The target is an AP2/ERF domain-containing protein from Cyanophyceae, possibly a single domain of it: MKTVDLTQGQTAIVDNEVFEAVNRWKWHYNKGYAVSDISYVGCDGRRGIHKIYMHRWVLDSFYNIRIGGLQVDHINGVKTDNRLVNLRVVTSQQNRFNTNQPRNNTSGFKGVSFDKAVGKYGAWIKHDGRKHFLGYYCFVEEVALAYNQAALKYHGEYARLNEV

The starting design is a 73-residue helical minibinder: MNPFLEIGMETNFQLMKMAVEKGNHARFSSKIYGAMMLAQDMEVFKEKLRKLSNEIEDKKFKSLIEEALEELN

Here is the predicted structure of the unmutated complex.
């Protein structure tokens, strides 16, 4: 495990493989959580600020465990211990993955969903029973490029590619 | 190292080069920050940006890269 500095003399704990990805941002200690205000640039070139909770980002973006609108809980009660083994998704009937399944309005595109918080399309690919995040993109053809490159690498010659 | 985040970062670099070819500064800037969010080794990411900047003649695209590099320091 490795530690990431927060404000107020606090630290977060992450898996070794997560450290480089999260330690490039500034993290704040806020009500027991590690939180960052991260710049993003929209498709029109304008800047925005997005609030990121480290435990949610680690689970959803790094480990690709989709959480949607569900909550992520800390098993040992330490909200700054963001190792994968300490995180769990709190589920209920109303949070079933199929109730708000993303739909690609340009039919036939695999691994696409629109993320309203970022205002971009997210790209995912399924490998070894898990969905893996490939980034956010402004256009479905860009998502298709990301998906197809991953599919050719991991699904080989039998990959079903998105047509762009 | 998450290899899928690496593919996503590389895709954004490919899209940056396409934006230069099309003269699209807004799309170029959006792809820099898209790649930045996926980067797992920041020094490697910074080096890739500097290398791309050296391949570009247009000062506006170069300044967008410089702006992103300054935010990482």

The site spans several parts of the target. The binder's first helix lies along target residues Tyr137 to Tyr154 and reaches a patch that includes Ile125, His127, His132 and Leu134. Its second helix runs past target Glu142, Val41 and Arg24, and its fourth places two glutamates beside target Arg47. All structures and binding effects here are computed, and only experiments could confirm them.

## Variant 1: position 4

With methionine in place of Phe4, the binder is less likely to bind, by the model. The original ring sits against target Ile125, His127, His132, Leu134 and Tyr154, and the variant has no reliable placement. A flexible chain probably fills this patch less well than a flat ring.

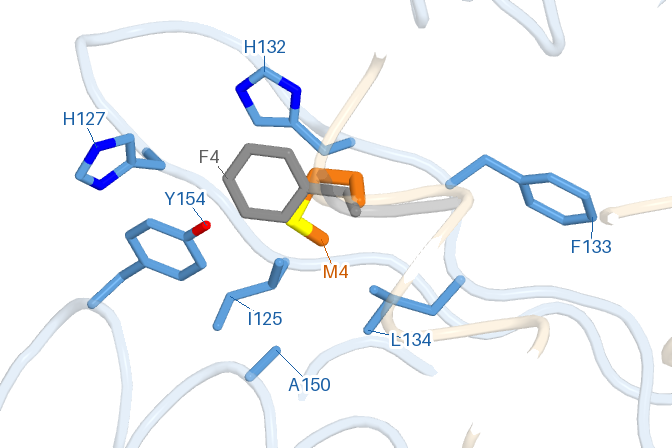
Methionine (orange) in place of Phe4 (gray), overlaid on the earlier pose, near target His132, Leu134 and Tyr154 (blue). These views use one predicted model apiece and draw its polar contacts as dashes; some don't hold up in repeat predictions, and the text doesn't count them.

## Variant 2: positions 7 and 71

Methionine in place of Ile7 and aspartate in place of Glu71 lower the predicted chance of binding. Ile7 nestles against target Gln149, Ala150, Lys153 and Tyr154, while Glu71 forms a salt bridge with target Arg47. One swap changes shape and the other shortens reach, and either could explain why the docking becomes uncertain.

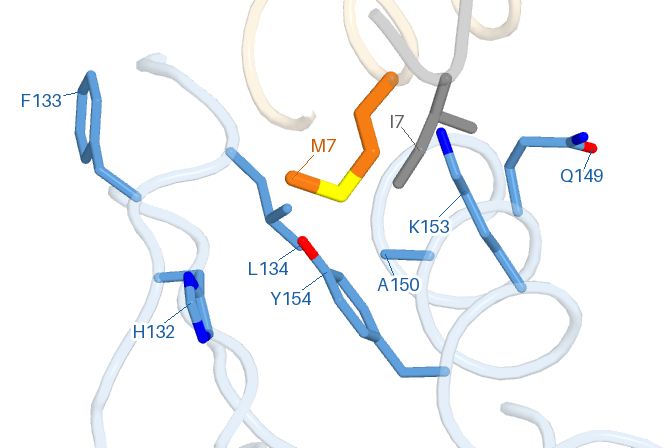
Methionine in place of Ile7, beside target Gln149, Ala150, Lys153 and Tyr154.

## Variant 3: positions 55 and 63

Lysine in place of Glu55, with glycine in place of Ser63, makes binding less likely in the model. Neither original residue holds a steady contact, so the interface does not explain the unsettled pose. Glycine may weaken the binder's fourth helix.

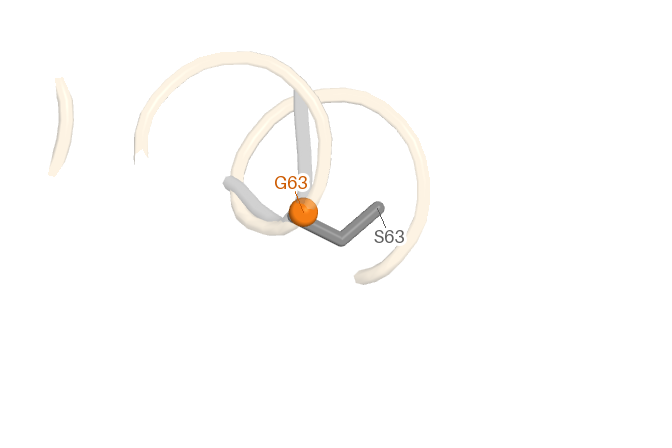
Glycine in place of Ser63, overlaid on the earlier pose, with no target residue near enough to draw.

## Variant 4: positions 33 and 67

A variant with histidine in place of Tyr33 and proline in place of Glu67 is predicted to be less likely to bind. Tyr33 touches target Val41 and hydrogen-bonds to target Arg47, which also pairs with Glu67. No dependable pose emerges. Proline removes a charge and tends to break helices, though histidine may contribute too.

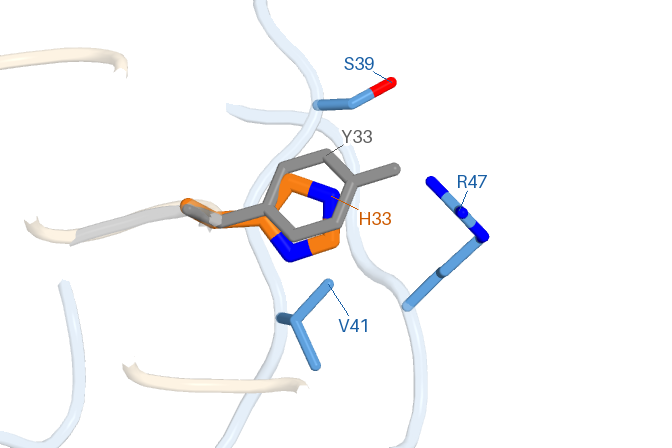
Histidine in place of Tyr33, overlaid on the earlier pose, near target Val41 and Arg47.

## Variant 5: positions 33 and 71

Arginine in place of Tyr33 and leucine in place of Glu71 leave the modelled chance of binding about the same. Arg33 lies against target Tyr40, Leu71 finds no steady partner, and both former links to target Arg47 disappear, as do hydrogen bonds to target Lys120 and Arg24. These contacts seem dispensable, or the new packing offsets them. The swaps are not kept.

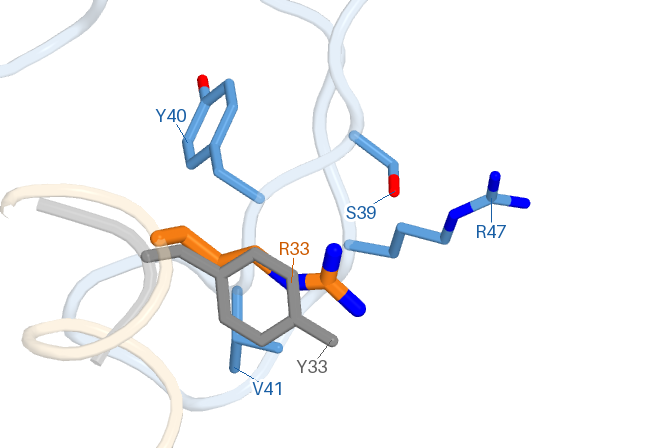
Arginine in place of Tyr33, among target Tyr40, Val41 and Arg47.

## Variant 6: positions 11 and 33

Given glutamine in place of Thr11 and phenylalanine in place of Tyr33, the model finds the binder less likely to bind. Thr11 fits against target Tyr137, Leu145 and Ala146 and hydrogen-bonds to Gln149. The variant cannot be placed reliably. Phenylalanine lacks the hydroxyl, but variant 5 tolerates losing the bond to Arg47, so crowding by glutamine is a plausible cause.

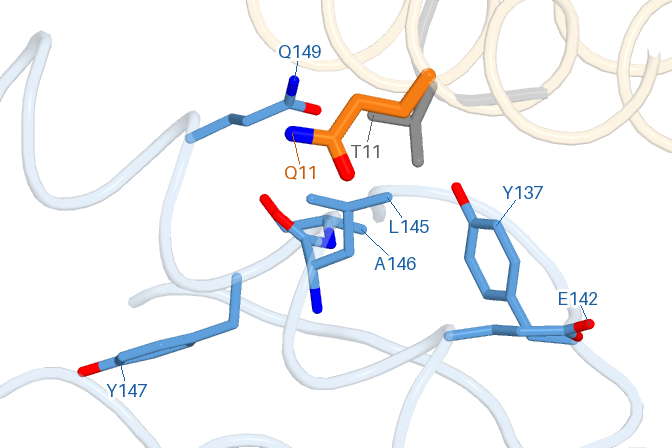
Glutamine in place of Thr11, overlaid on the earlier pose, near target Tyr137, Leu145, Ala146 and Gln149.

## Variant 7: position 40

Tyrosine in place of Gln40 reduces the computed likelihood of binding. This loop residue only grazes target Glu20, Ala21 and Phe62, and the variant's pose is uncertain. Such light contacts offer little explanation, though the ring may be too bulky here.

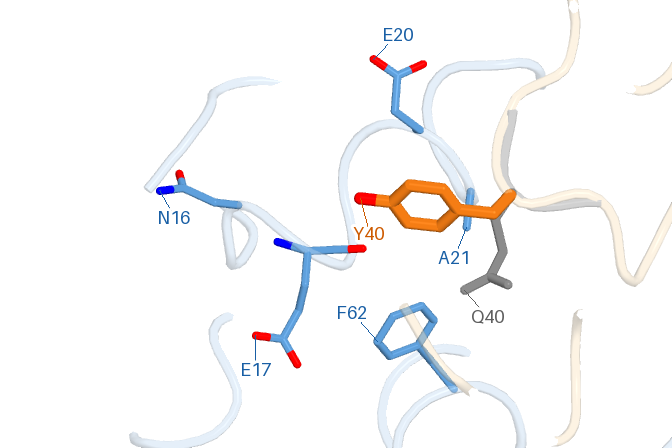
Tyrosine in place of Gln40, overlaid on the earlier pose, near target Glu20, Ala21 and Phe62.

## Variant 8: positions 5 and 30

With methionine in place of Leu5 and leucine in place of Ser30, binding is far less likely, by the model. Leu5 hardly meets the target, whereas Ser30 hydrogen-bonds to target Lys120 and the backbone of Val41. Leucine's side chain can make neither bond and needs more room, which may explain the lack of a settled pose, although the swaps are not tested apart.

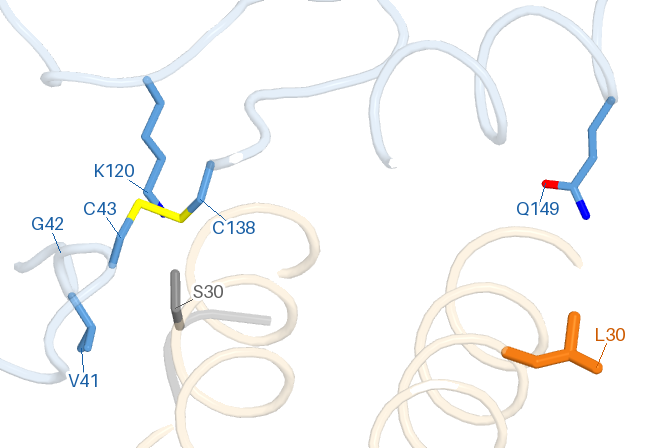
Leucine in place of Ser30, overlaid on the earlier pose, near target Val41, Gly42 and Lys120.

## Variant 9: positions 38 and 42

The model rates valine in place of Leu38, together with leucine in place of Met42, as less likely to bind. Leu38 covers target Phe133, Leu134 and Gly135, and Met42 leans on target Arg24. No trustworthy pose results. Both replacements are shorter and may fall short of these surfaces.

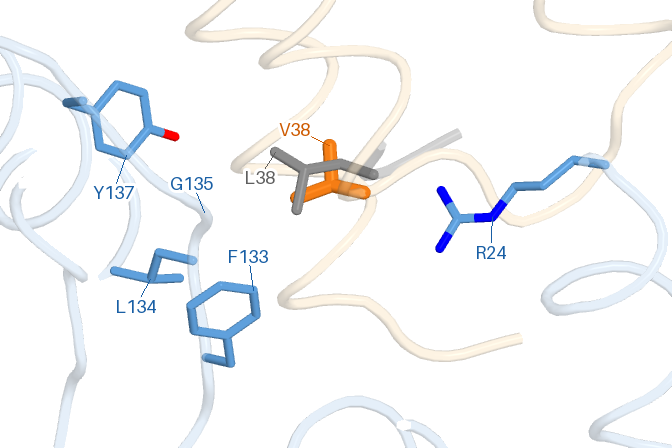
Valine in place of Leu38, beside target Phe133, Leu134 and Gly135.

## Variant 10: positions 5 and 37

Serine in place of Leu5 and tyrosine in place of Met37 make the binder far more likely to bind, by the model. Met37 offers only a backbone hydrogen bond to target Arg24, but Tyr37 presses against target Trp25, Ile38 and Trp57. Ser5 remains at the fringe. Elsewhere, binder Asn2 gains contacts with target Phe62 and Asn64, and binder Asn12 bonds to target Tyr137.

Burying a ring among nonpolar side chains is an attractive explanation, but neither swap is tested alone. Both are carried forward in the new running best.

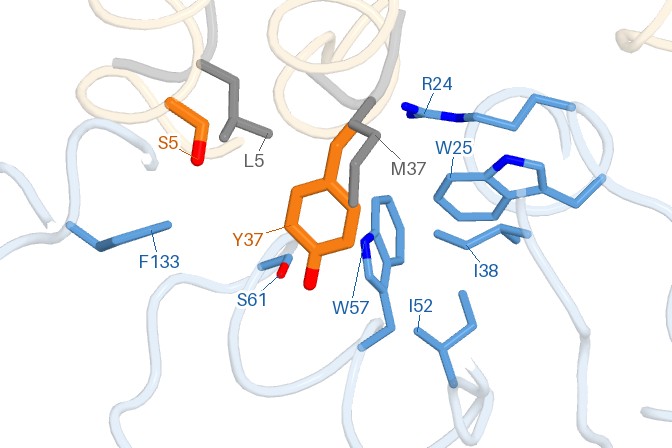
Tyrosine in place of Met37 and serine in place of Leu5, with target Trp25, Ile38, Trp57 and Ser61.

## Variant 11: positions 2 and 41

Glutamine in place of Asn2 and glutamate in place of Asp41 sharply lower the predicted chance of binding. Asn2 engages target Ser61, Phe62 and Asn64, whereas Gln2 bonds to target Lys153 and Tyr154. Binder position 41 has no steady contact either way. The binder's tip apparently moves to a less useful spot.

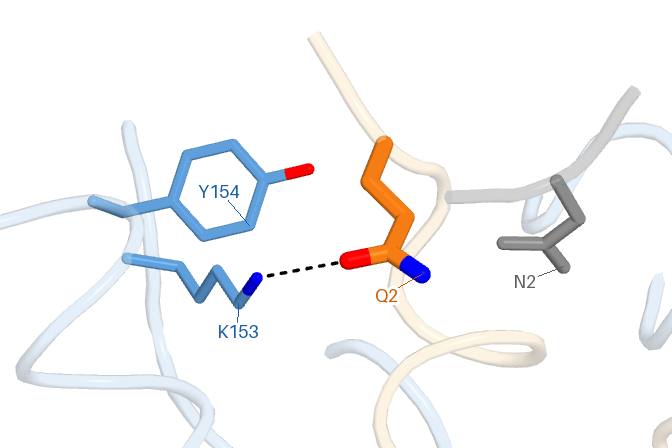
Glutamine in place of Asn2, with the old binder overlaid on the new pose, near target Lys153 and Tyr154.

## Variant 12: positions 4 and 72

With tyrosine in place of Phe4 and tryptophan in place of Leu72, the binder is about as likely to bind, by the model. Tyr4 retains all of phenylalanine's partners, suggesting that either ring suits the patch. Trp72 only brushes target Arg24, where leucine sits snugly. Binder Met36 gains contact with target Trp25, while hydrogen bonds to Trp25 and Tyr137 lapse. The running best is unchanged.

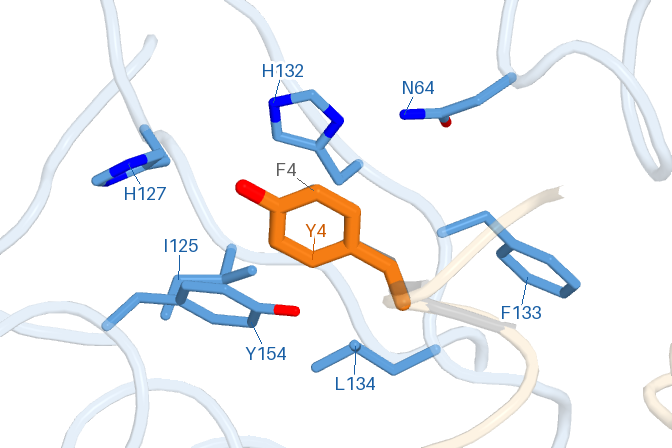
Tyrosine in place of Phe4, among target Ile125, His127, His132, Leu134 and Tyr154.

## Variant 13: positions 4 and 7

Binding becomes much less likely in the model with leucine in place of both Phe4 and Ile7. Leu4 no longer reaches target Ile125 or His127, Leu7 loses target Gln149 and Tyr154, and binder Asn2 drops its backbone bond to target Phe62. Both swaps stay hydrophobic, so shape appears to matter.

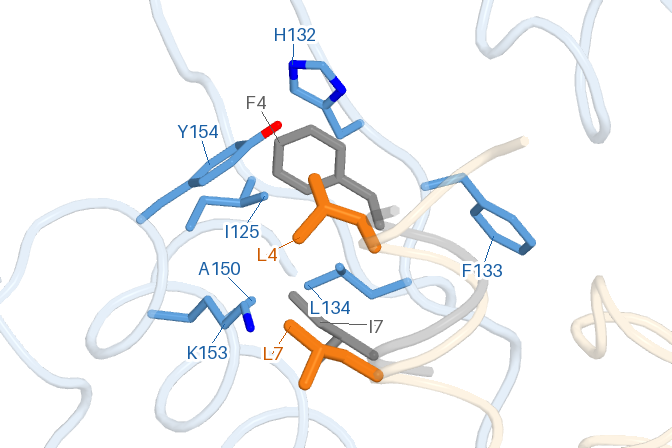
Leucines in place of Phe4 and Ile7, near target Ile125, Leu134, Ala150 and Tyr154.

## Variant 14: positions 1 and 7

Leucine in place of Met1 and valine in place of Ile7 leave the binder far less likely to bind, by the model. Position 1 loses only a glancing contact with target Phe62. Val7 keeps target Gln149 and Ala150 but misses Lys153 and Tyr154, and binder Tyr37 shifts from target Trp25 toward Phe133. Valine, one carbon smaller, may underfill its site.

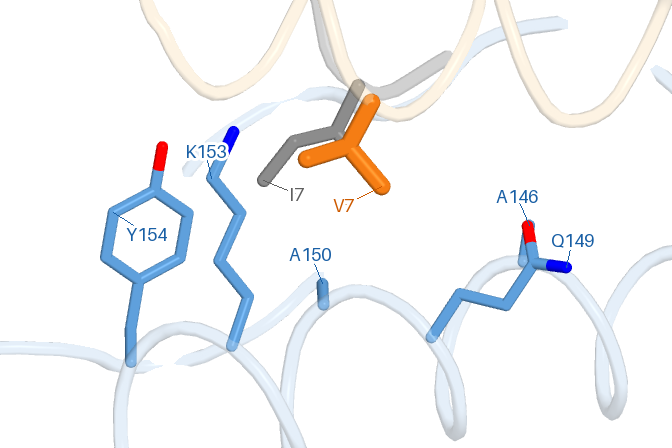
Valine in place of Ile7, near target Gln149, Ala150, Lys153 and Tyr154.

## Variant 15: positions 26 and 42

Leucine in place of both Ala26 and Met42 makes predicted binding less likely. Leu26 adds target Gly45 to alanine's contact with Asp44, and Leu42 still meets target Arg24, but binder Asn12 loses its bond to target Tyr137. The contacts give no clear cause, though a greasy side chain beside aspartate may be unfavorable.

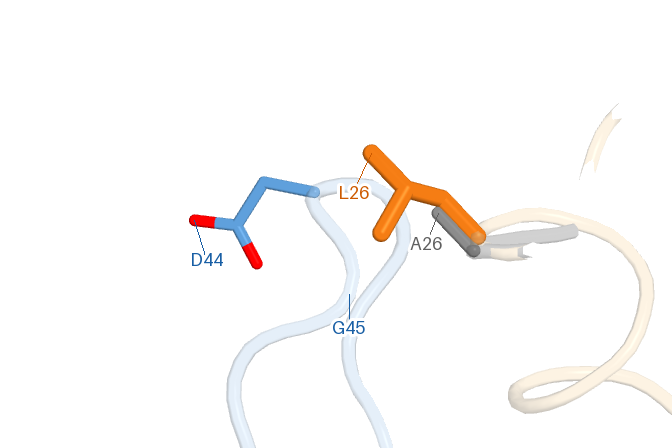
Leucine in place of Ala26, beside target Asp44 and Gly45.

## Variant 16: position 64

Tyrosine in place of Leu64 is more likely to bind, by the model. Leucine has no steady contact, whereas the longer ring reaches target Val41, plausibly burying more nonpolar surface. Polar contacts also rearrange: binder Ser5 bonds to target Ser61 and Asn64, and binder Arg27 pairs with target Glu141, while binder Asn2 and Thr11 give up hydrogen bonds. This variant becomes the running best.

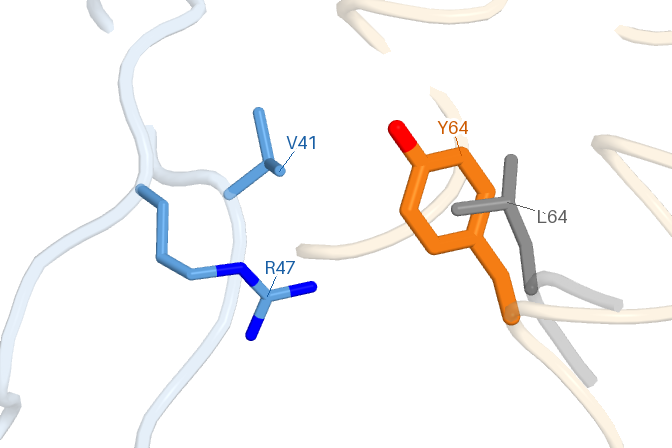
Tyrosine in place of Leu64, near target Val41 and Arg47.

## Variant 17: positions 4 and 33

The computed chance of binding falls with alanine in place of Phe4 and leucine in place of Tyr33. Of the ring's partners, Ala4 keeps only target His132. Leu33 preserves tyrosine's current contacts with target Ile38 and Tyr40 and adds His50. The emptied patch at position 4 is the likelier cause, although binder Asn2, Thr11 and Ser30 also lose contacts.

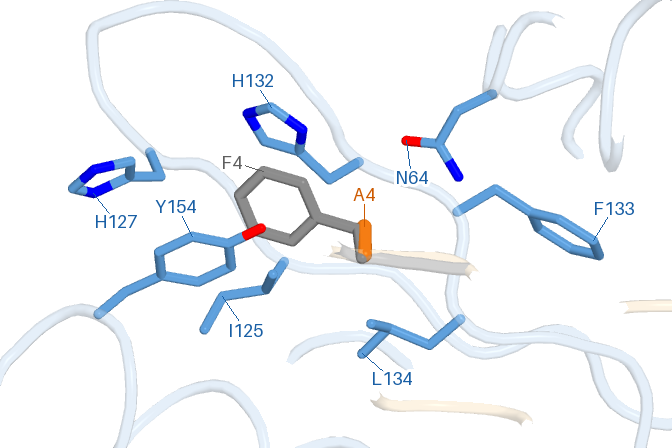
Alanine in place of Phe4, near target Ile125, His127, His132 and Tyr154.

## Variant 18: position 67

Glycine in place of Glu67 is far less likely to bind, by the model. The salt bridge to target Arg47 vanishes, and binder Ser29 and Ser30 lose contacts with target Val41 and Tyr40. This lone swap shows that the position matters, though both the missing charge and glycine's flexibility could be responsible.

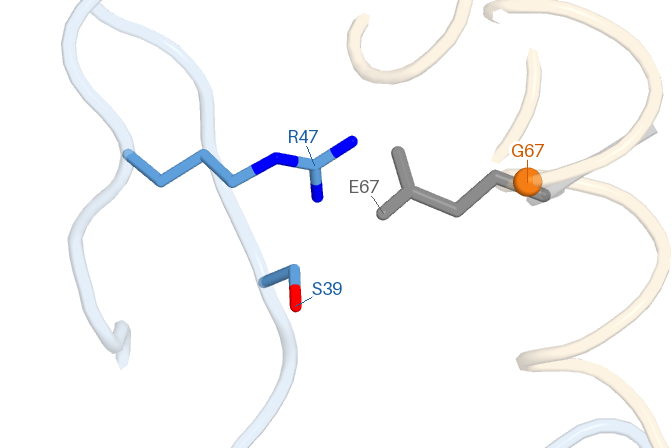
Glycine in place of Glu67, near target Ser39 and Arg47.

## Variant 19: positions 15 and 67

Isoleucine in place of Leu15 and methionine in place of Glu67 greatly reduce the modelled likelihood of binding. Ile15 keeps target Tyr137 and Glu142 but loses Leu145, and Met67 merely skims target Arg47. Methionine suits helices, so the result fits a need for negative charge here, although isoleucine may share the blame.

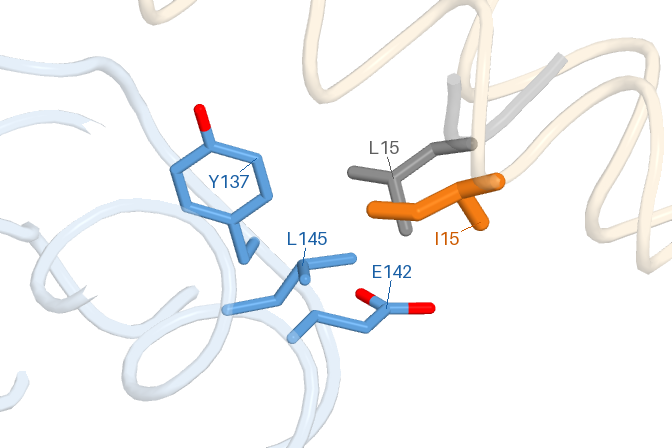
Isoleucine in place of Leu15, beside target Tyr137, Glu142 and Leu145.

## What the target wants

The best design overall is variant 16, which carries Ser5, Tyr37 and Tyr64. It has a confidently modelled interface and is predicted to be far more likely to bind than the starting design.

Its sequence is: MNPFSEIGMETNFQLMKMAVEKGNHARFSSKIYGAMYLAQDMEVFKEKLRKLSNEIEDKKFKSYIEEALEELN

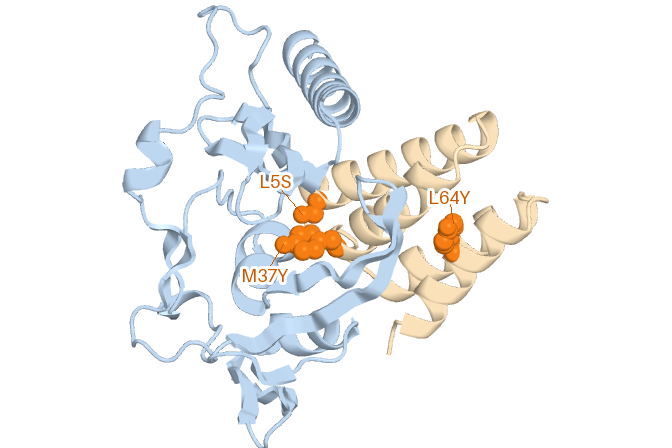
The final complex, with the target pale blue, the binder pale orange and the changed side chains as orange spheres.

The predictions favor an aromatic ring at binder position 4, against the target's His132, Leu134 and Tyr154 patch. They favor keeping Ile7, Thr11 and Leu15 along the target's Tyr137 to Tyr154 face, Leu38 over its Phe133 and Gly135, and small polar residues at binder positions 2 and 30, though this evidence comes from paired swaps.

They also favor tyrosine at binder position 37, accompanied by Ser5. In the final model, its ring lies against target Ile52, Trp57 and Tyr136, and it hydrogen-bonds to target Asp60. Tyrosine at binder position 64 covers target Val41, and glutamate at 67 answers target Arg47, while positions 33 and 71 appear more tolerant.

The changes to avoid, by these predictions, are removing the ring at position 4, losing the charge at 67, putting glycine or proline in the fourth helix, and reshaping closely fitted hydrophobic side chains, even with near relatives.